# Fitting an antibody to a mixed surface on a DUF2513 protein

How does an antibody cover a tyrosine and an isoleucine while also satisfying nearby glutamates, a lysine and polar strand residues? Nonpolar groups benefit from leaving water, but polar ones need replacement partners. That is the problem posed by this site on a DUF2513 domain-containing protein from Bacillales.

Target: MKRDMDLIRRLLVLIEEQDINSYILELPDDIDVNVAVYHLGLLEQAGFVKNSIQYGGNTAECISSSLTWDGHEFLDAIRNDTVWNKLKQTIAEKGGNIPFEVMKALAIKTATTVFLG

Starting antibody Fv: VH: EVQLQESGPSLVKPSQTLSLTCSVTGDSVTSEFWSWIRKFPGNKLEYMGYIDHDGDTFYHPSLKSRISITRDTSKNQYYLQLNSVTTEDTATYYCASGILIVWGAGTTVTVSS VL: DIVLTQSPATLSVTPGDSVSLSCRASQSVYKYLHWYQQKSHESPRLLIKYASTLVSGIPSRFSGSGSGTDFTLSINSVETEDFGMYFCQQFKAKPPTFGGGTKLEIK

Predicted structure:
């Protein structure tokens, strides 16, 4: 399954916008739960979210998810469309699928340049 | 298939700590949320709290000062402790999976002198 | 906490009757509502998940409907094994909460 960067930002916004008392992550109807599980898995490997998955047999039924401190900082950097568009442009110029570890560093560096420079 | 079974004392004296064990088979205790629920006389059900895959917990606010949920990954078990019990804690206690799809058989605990 | 109010408290029927059990939430829970059956001395048995999805192995005479605040469990042609307690339960908000139950009993 290919990484969808716009979905990644969208998922982070959905997690941030949850009511503090939400029991599960509510997904809009246009997001397939299995696609969400894949992307949230990548975000967890990067240290941006913590997830638990509820199964009904062999397939995911719902997700509980929350942002870590690093997840909040990453989202704050990429929430700005200027930073986000620069990040996506840099990814495209470097051939597309950049490892998440490199993407985290690029997002923070890009935000620093935009806000300080 | 996932199966859950509660164990522990059926009688606890007031002011003591109630300790229950849930044994999980067919799944790892680290793979999802695991919950404790109780049913009072009169059929009122109360969600008590959970432990998630990282070992982090959520507790019902009314119980937060008295409740502890822990786990032992080597035994594939998770535990309920409820401190300073009163007769109002008399209930049937259940362990259950995260969104309460699978329930244990339940264990009745009476708090009495 | 989200309060779930079930009505009626008791429903007395003859086998073969069709019935509807109501669950009303104090605020919207969207579709994040389960229905359970609990017979004497047994643990709760999940019947309907996500307001309207019939659980595998549950007879098709059971169905669920509603979203938001008003939910209904329907049993078409009640059978003798259906007598017992029925609970609704929301899992949209912490803490998950349960309705007070409806007792389905033989007339």

All structures and outcomes here are computed predictions, and none comes from an experiment. Numbering is sequential along each chain. Antibody residues are labelled heavy or light, and unlabelled residues belong to the target. Each candidate is compared with the baseline, the best design so far.

## Candidate 1

Heavy Y50Q and D56H with light Y30S and F91P score far below the starting design. Heavy Tyr50 in CDR-H2 and light Phe91 in CDR-L3 originally rest against Tyr23, while the other two positions only graze the target. Losing both rings may undermine that packing, but the candidate has no reliable pose to inspect.

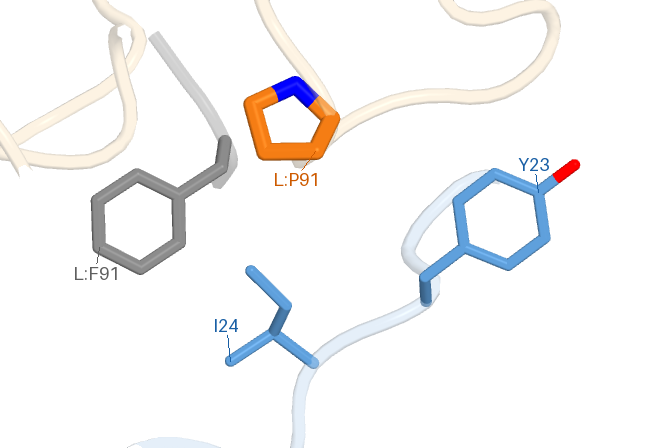
Light F91P is shown with Tyr23 and Ile24, with the old side chain gray, the new one orange and the target blue. The close-ups each come from a single predicted structure, whose polar contacts are dashed; the discussion ignores those that don't recur across predictions.

## Candidate 2

With heavy E32L and I99E plus light Y50K and K94L, predicted affinity is much lower. In the baseline, heavy Ile99 in CDR-H3 touches Tyr23, Gln54 and Cys62. Burying a charge there could be costly, though an uncertain pose and three other substitutions leave the cause open.

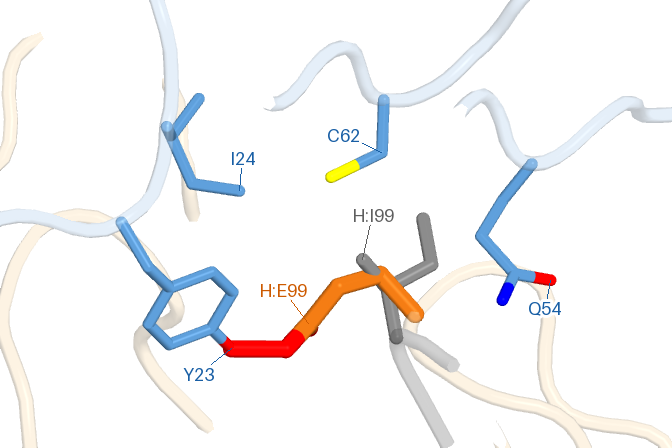
Heavy I99E appears with Tyr23, Ile24, Gln54 and Cys62.

## Candidate 3

Heavy S31Y and Y50F, combined with light Y50F and A93G, rank far worse. Only heavy Tyr50 has a substantial contact beforehand, against Tyr23, and phenylalanine preserves its ring. No dependable pose emerges, and the old contacts do not explain so large a drop.

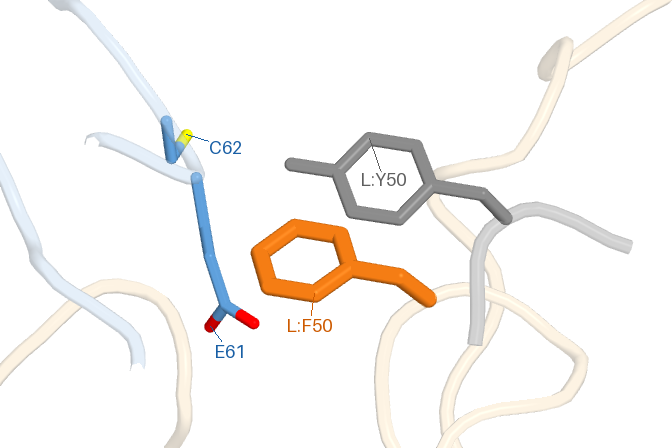
Light Y50F is drawn with Glu61 and Cys62.

## Candidate 4

The predicted effect of heavy S35Y, G98V and I99L with light Y30W is strongly negative. Heavy Gly98 in CDR-H3 normally hydrogen-bonds to Tyr23 through its backbone, and heavy Ser35 lies near the same residue. Larger side chains may crowd it, although the new arrangement is uncertain.

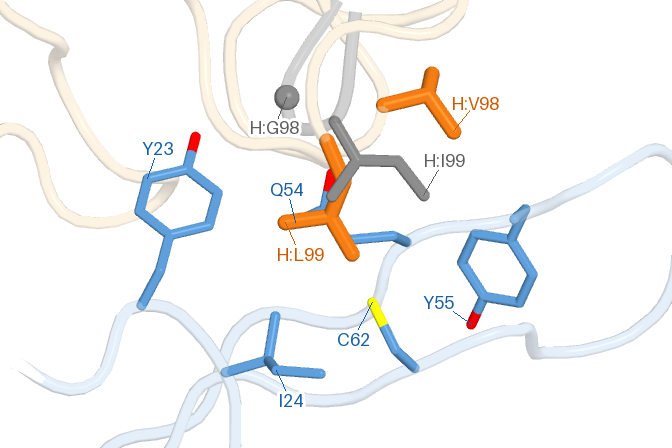
Heavy I99L and G98V are laid onto the baseline pose near Tyr23, Gln54 and Cys62.

## Candidate 5

Light K94R alone scores below the baseline. In CDR-L3, arginine keeps the backbone hydrogen bond with Asn21 and the packing against Tyr23. It adds hydrogen bonds to Ser64 and the Ser22 backbone, but loses lysine's packing against Asn21 and Ser22. Contacts shift elsewhere too, so the added bonds may not repay a disturbed fit.

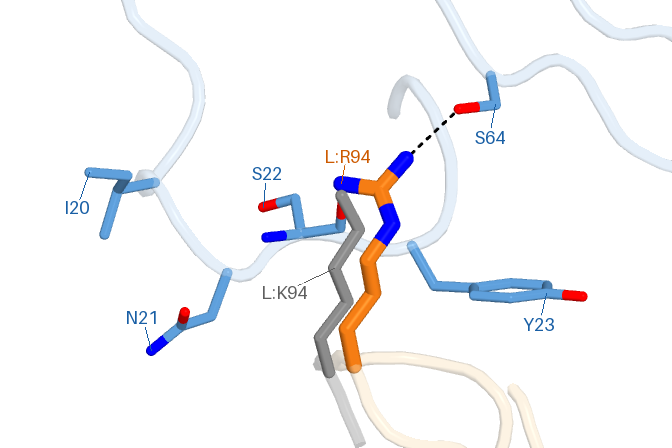
Light K94R appears with Asn21, Ser22, Tyr23 and Ser64.

## Candidate 6

Heavy F33Y with light Y32F, F91A and K94R ranks far worse. The substitutions alter three rings that contact Tyr23 or Ile24, removing light Phe91's entirely. Lost packing may compound the unfavorable arginine, but the complex cannot be placed with confidence.

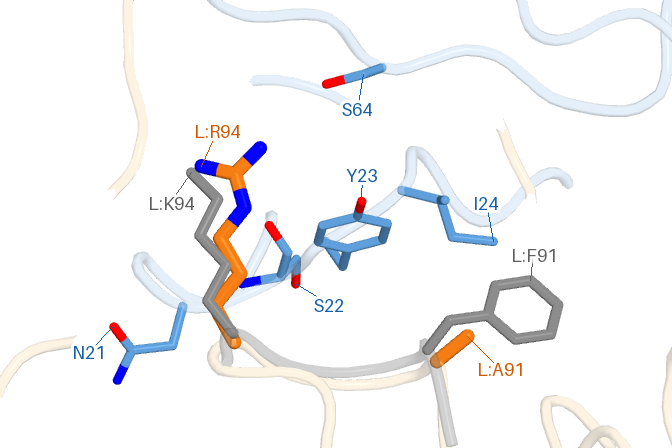
Light K94R and F91A are laid onto the baseline pose near Asn21, Tyr23 and Ile24.

## Candidate 7

Predicted affinity is lower for heavy I99L with light F91E, A93H and P96Y. The antibody adopts a different pose: light Glu91 hydrogen-bonds to Asn80 and Thr82, light Tyr96 bonds to Asp81, and heavy Leu99 grazes Thr82. All three positions previously touch Tyr23, suggesting that the original site no longer fits.

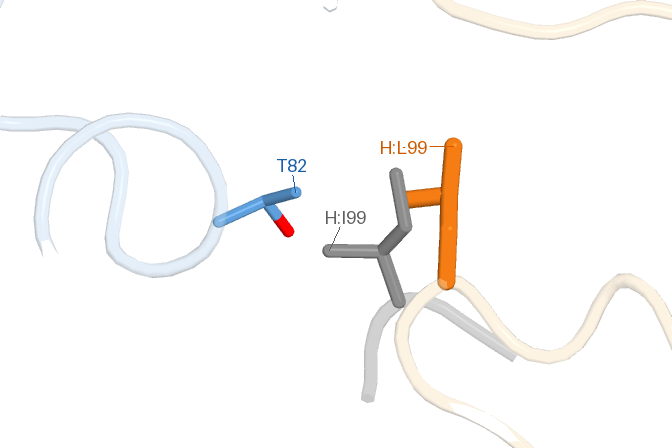
Heavy I99L appears with Thr82, with the old antibody laid onto the new pose.

## Candidate 8

Heavy I99L and light Y30V, Y32T and F91L together score far below the baseline. Light Tyr32 in CDR-L1 and light Phe91 both lose rings that lie against Ile24. Smaller replacements may cover it poorly, though no trustworthy pose confirms this.

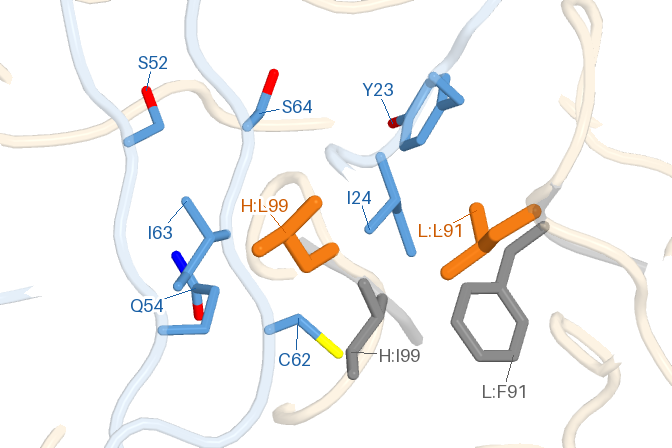
Heavy I99L and light F91L are shown with Tyr23, Ile24, Gln54 and Cys62.

## Candidate 9

Heavy H53K ranks about level with the baseline and is not kept. This CDR-H2 position exchanges a hydrogen bond to Glu44 for a salt bridge and still holds the Asn51 backbone, but loses its Ser52 contacts. The gain and loss plausibly cancel.

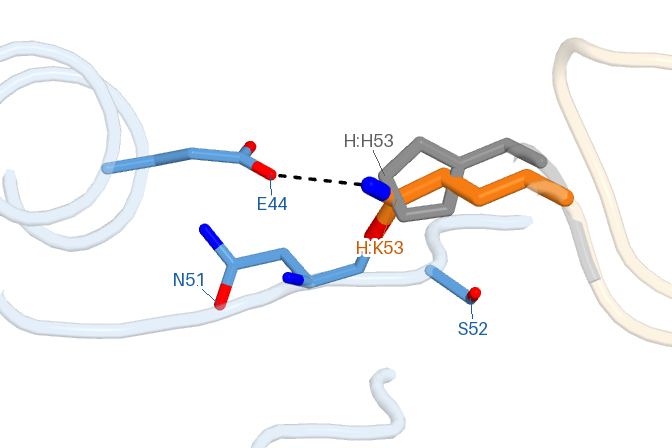
Heavy H53K is drawn with Glu44, Asn51 and Ser52.

## Candidate 10

Heavy S31D, E32W and D52L with light Y50K have a strongly negative predicted effect. The original residues only brush the target, around Ser52 to Gln54 and at Glu61 and Cys62. Tryptophan's bulk or the altered charges could interfere, but without a credible pose the contacts give no answer.

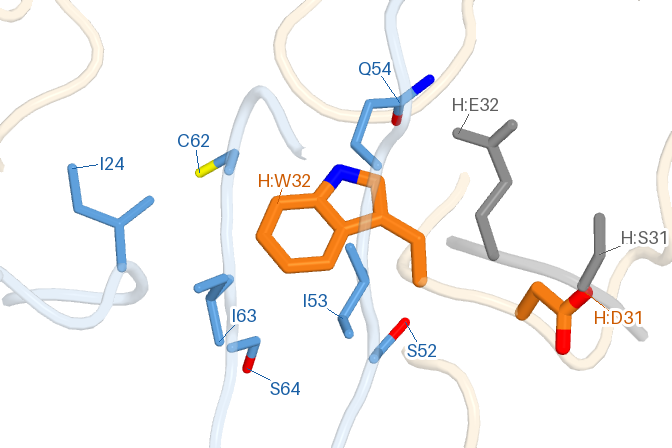
Heavy E32W and S31D appear with Ser52, Ile53 and Gln54.

## Candidate 11

Light K49S leaves predicted affinity essentially unchanged and is not adopted. The framework lysine loses its salt bridge and packing with Glu61, while heavy Ile99 gains contact with that glutamate. This bridge appears dispensable, perhaps because water solvates the charges about as well.

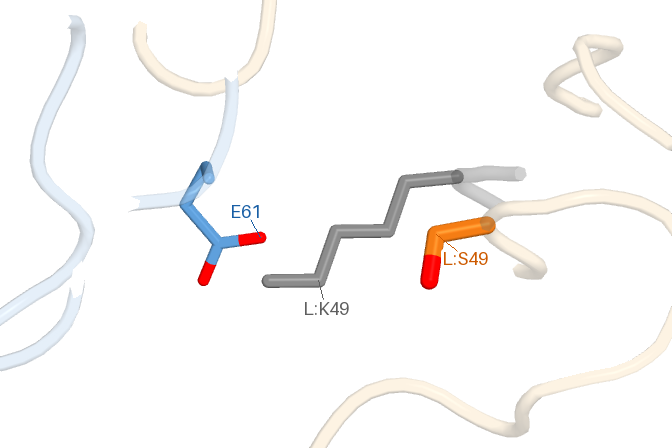
Light K49S is shown with Glu61.

## Candidate 12

Light Y32E ranks worse than the baseline, which is still the starting design. Like tyrosine, glutamate lies against Ile24 and Glu26, but it brings a negative charge close to Glu26. Repulsion is the likely cost.

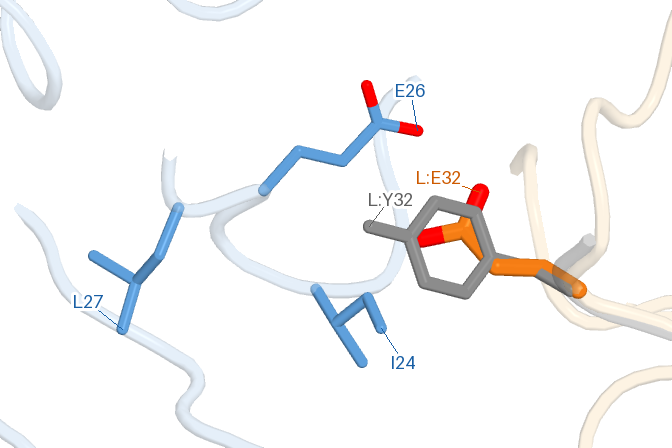
Light Y32E appears with Ile24, Glu26 and Leu27.

## Candidate 13

Heavy E32G and H53K with light A93S and P96L score above the baseline, and all four carry forward. In CDR-H1, heavy Gly32 gains a backbone-to-backbone hydrogen bond with Ile53, and the heavy Phe33 backbone bonds to Gln54. Heavy Lys53 forms a salt bridge with Glu44, as does heavy Asp52 with Lys50.

Light Leu96 retains proline's contact with Tyr23, light Ser93 stays marginal, and some packing elsewhere is lost. Glycine's flexibility may let its loop approach the target strand, but no substitution can take sole credit, and heavy H53K alone is neutral.

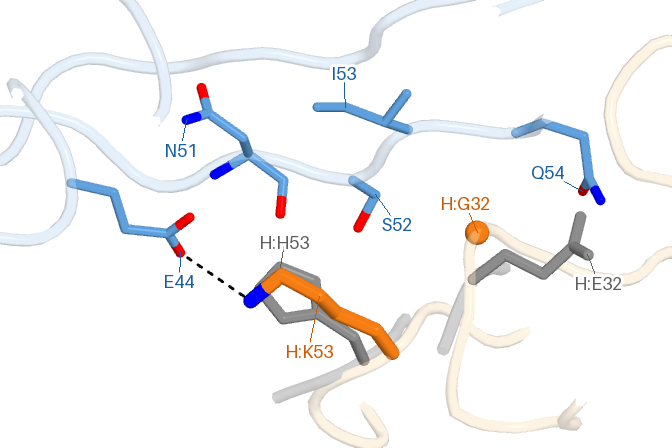
Heavy H53K and E32G are drawn with Glu44, Asn51, Ile53 and Gln54.

## Candidate 14

Heavy I101R with light Y32F, F91A and the reversion L96P ranks far worse than the new baseline. Heavy Arg101 in CDR-H3 replaces packing against Glu61 with a salt bridge. However, Tyr23 loses contact with heavy Phe33 and its hydrogen bond with heavy Tyr47, and the backbone bond to Ile53 disappears. These losses may outweigh the new bridge.

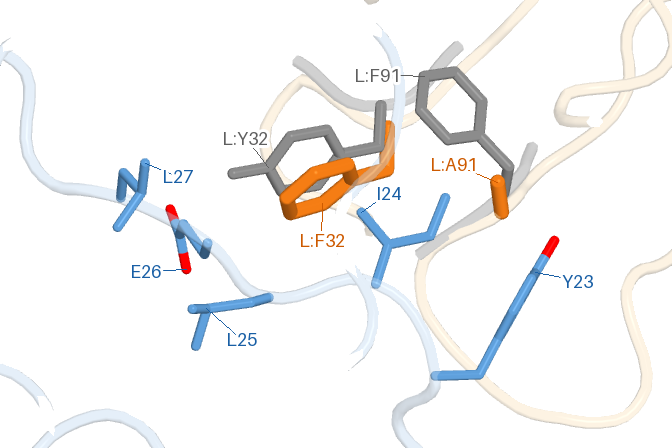
Light Y32F and F91A appear with Tyr23, Ile24 and Glu26.

## Candidate 15

For heavy D27S, D54T and G98K with light Y50P, the predicted effect is negative. Heavy Thr54 offers Lys50 a hydrogen bond in place of a salt bridge, and light Pro50 in CDR-L2 gives up a bond to the Glu61 backbone. Heavy Lys98 reaches Ser52 and Ser64, but CDR-H1 loses its backbone bonds to Ile53 and Gln54. Any of these losses could contribute.

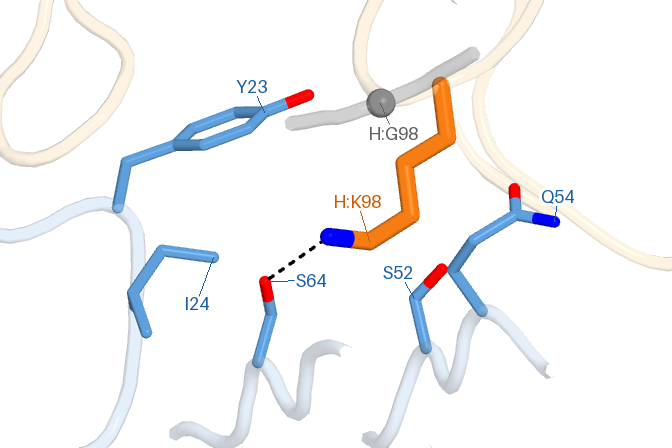
Heavy G98K is shown with Tyr23, Ser52 and Ser64.

## Candidate 16

Heavy G98L alone makes predicted affinity much lower. Leucine presses against Tyr23, but glycine's backbone bonds to Tyr23 and Gln54 vanish, along with the CDR-H1 backbone bonds. There seems to be too little room for this side chain without disturbing the neighboring loop.

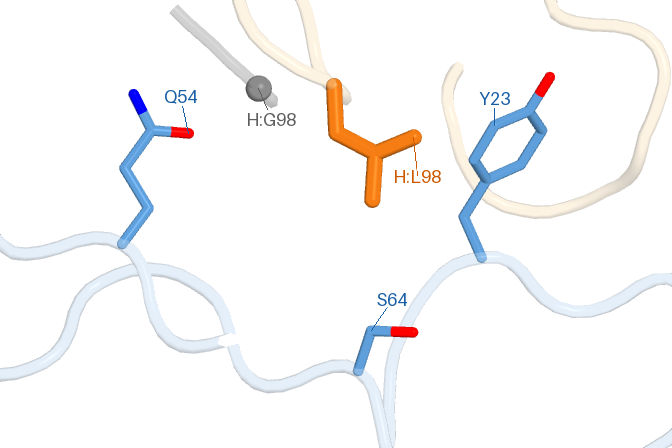
Heavy G98L appears with Tyr23, Gln54 and Ser64.

## Candidate 17

Heavy F33D ranks better and joins the baseline. Phenylalanine's packing against Tyr23 and Cys62 gives way to aspartate's hydrogen bonds with Tyr23 and Ser52. A small acceptor may suit these hydroxyl-bearing residues better than a nonpolar ring does.

The effect may also reflect a wider adjustment. Light Tyr32 and light Tyr50 gain hydrogen bonds to Glu26 and Glu61 respectively, while heavy Gly32 loses its bond to Ile53, and heavy Tyr47 and heavy Gly98 lose theirs to Tyr23.

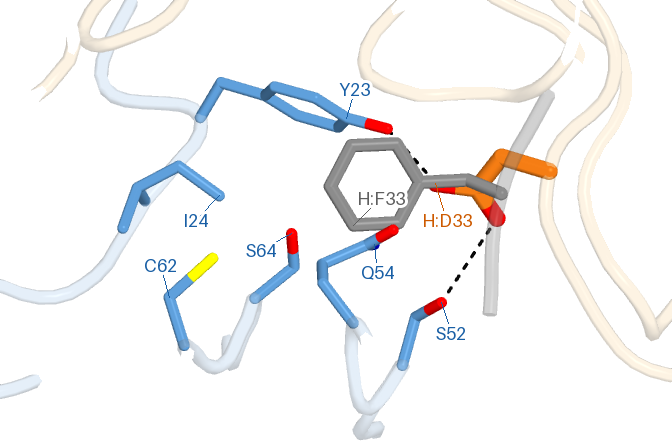
Heavy F33D is drawn with Tyr23, Ser52, Gln54 and Cys62.

## Candidate 18

Heavy D52R with light Y32L, K49L and F91Y scores below the baseline. Heavy Arg52 bonds to the Ser64 backbone instead of pairing with Lys50, light Leu32 loses Glu26, and light Leu49 cannot bridge to Glu61. Heavy Lys53 also releases Glu44 and Asn51. Added packing around Ile24 and Cys62 apparently fails to cover these polar losses.

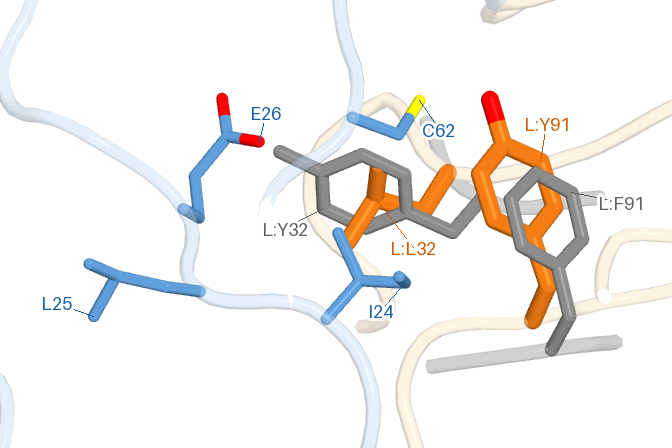
Light Y32L and F91Y appear with Ile24, Glu26 and Cys62.

## What this target wants

The best design is candidate 17, which ranks far better than the start and has a confidently predicted interface. It carries heavy E32G, F33D and H53K with light A93S and P96L.

Final design: VH: EVQLQESGPSLVKPSQTLSLTCSVTGDSVTSGDWSWIRKFPGNKLEYMGYIDKDGDTFYHPSLKSRISITRDTSKNQYYLQLNSVTTEDTATYYCASGILIVWGAGTTVTVSS VL: DIVLTQSPATLSVTPGDSVSLSCRASQSVYKYLHWYQQKSHESPRLLIKYASTLVSGIPSRFSGSGSGTDFTLSINSVETEDFGMYFCQQFKSKPLTFGGGTKLEIK

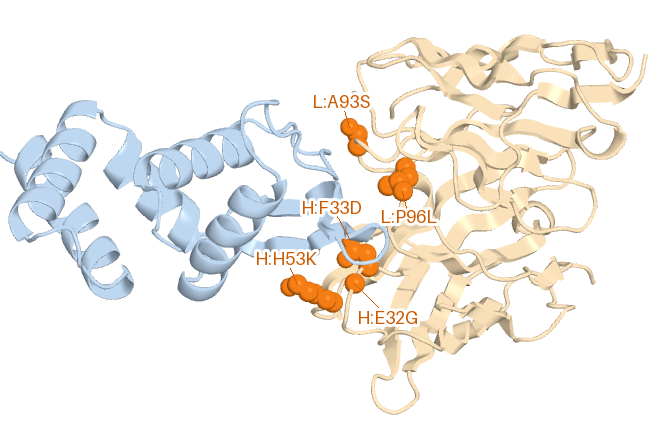
The final complex shows the target in pale blue, the antibody in pale orange and side chains that differ from the start as orange spheres.

The predictions favor giving Tyr23 both nonpolar cover and a polar partner. Heavy Tyr50, light Leu96 and the long side chain of light Lys94 supply the cover. Heavy Asp33, the only individually demonstrated improvement, hydrogen-bonds to Tyr23 and Ser52. Nearby, the backbones of light Lys92 and light Lys94 hold the target loop from Asn21 to Ile24.

The favored design also keeps aromatic rings at light 32 and 91 against Ile24, tyrosine at light 50 against Glu61 and Cys62, and isoleucine at heavy 99 against Gln54. Its CDR-H2 matches the target's charges, with aspartates at heavy 52, 54 and 56 around Lys50 and lysine at heavy 53 facing Glu44. Most of these preferences rest on combined substitutions, so they are less certain.

The predictions argue for keeping glycine at heavy 98, and against an acid at light 32 or arginine at light 94. They also give little reason to chase salt bridges for their own sake: adding one at heavy 53 or removing one at light 49 leaves predicted affinity about the same. Charge pairing appears most useful when the close fit around Tyr23 and the neighboring strand is preserved.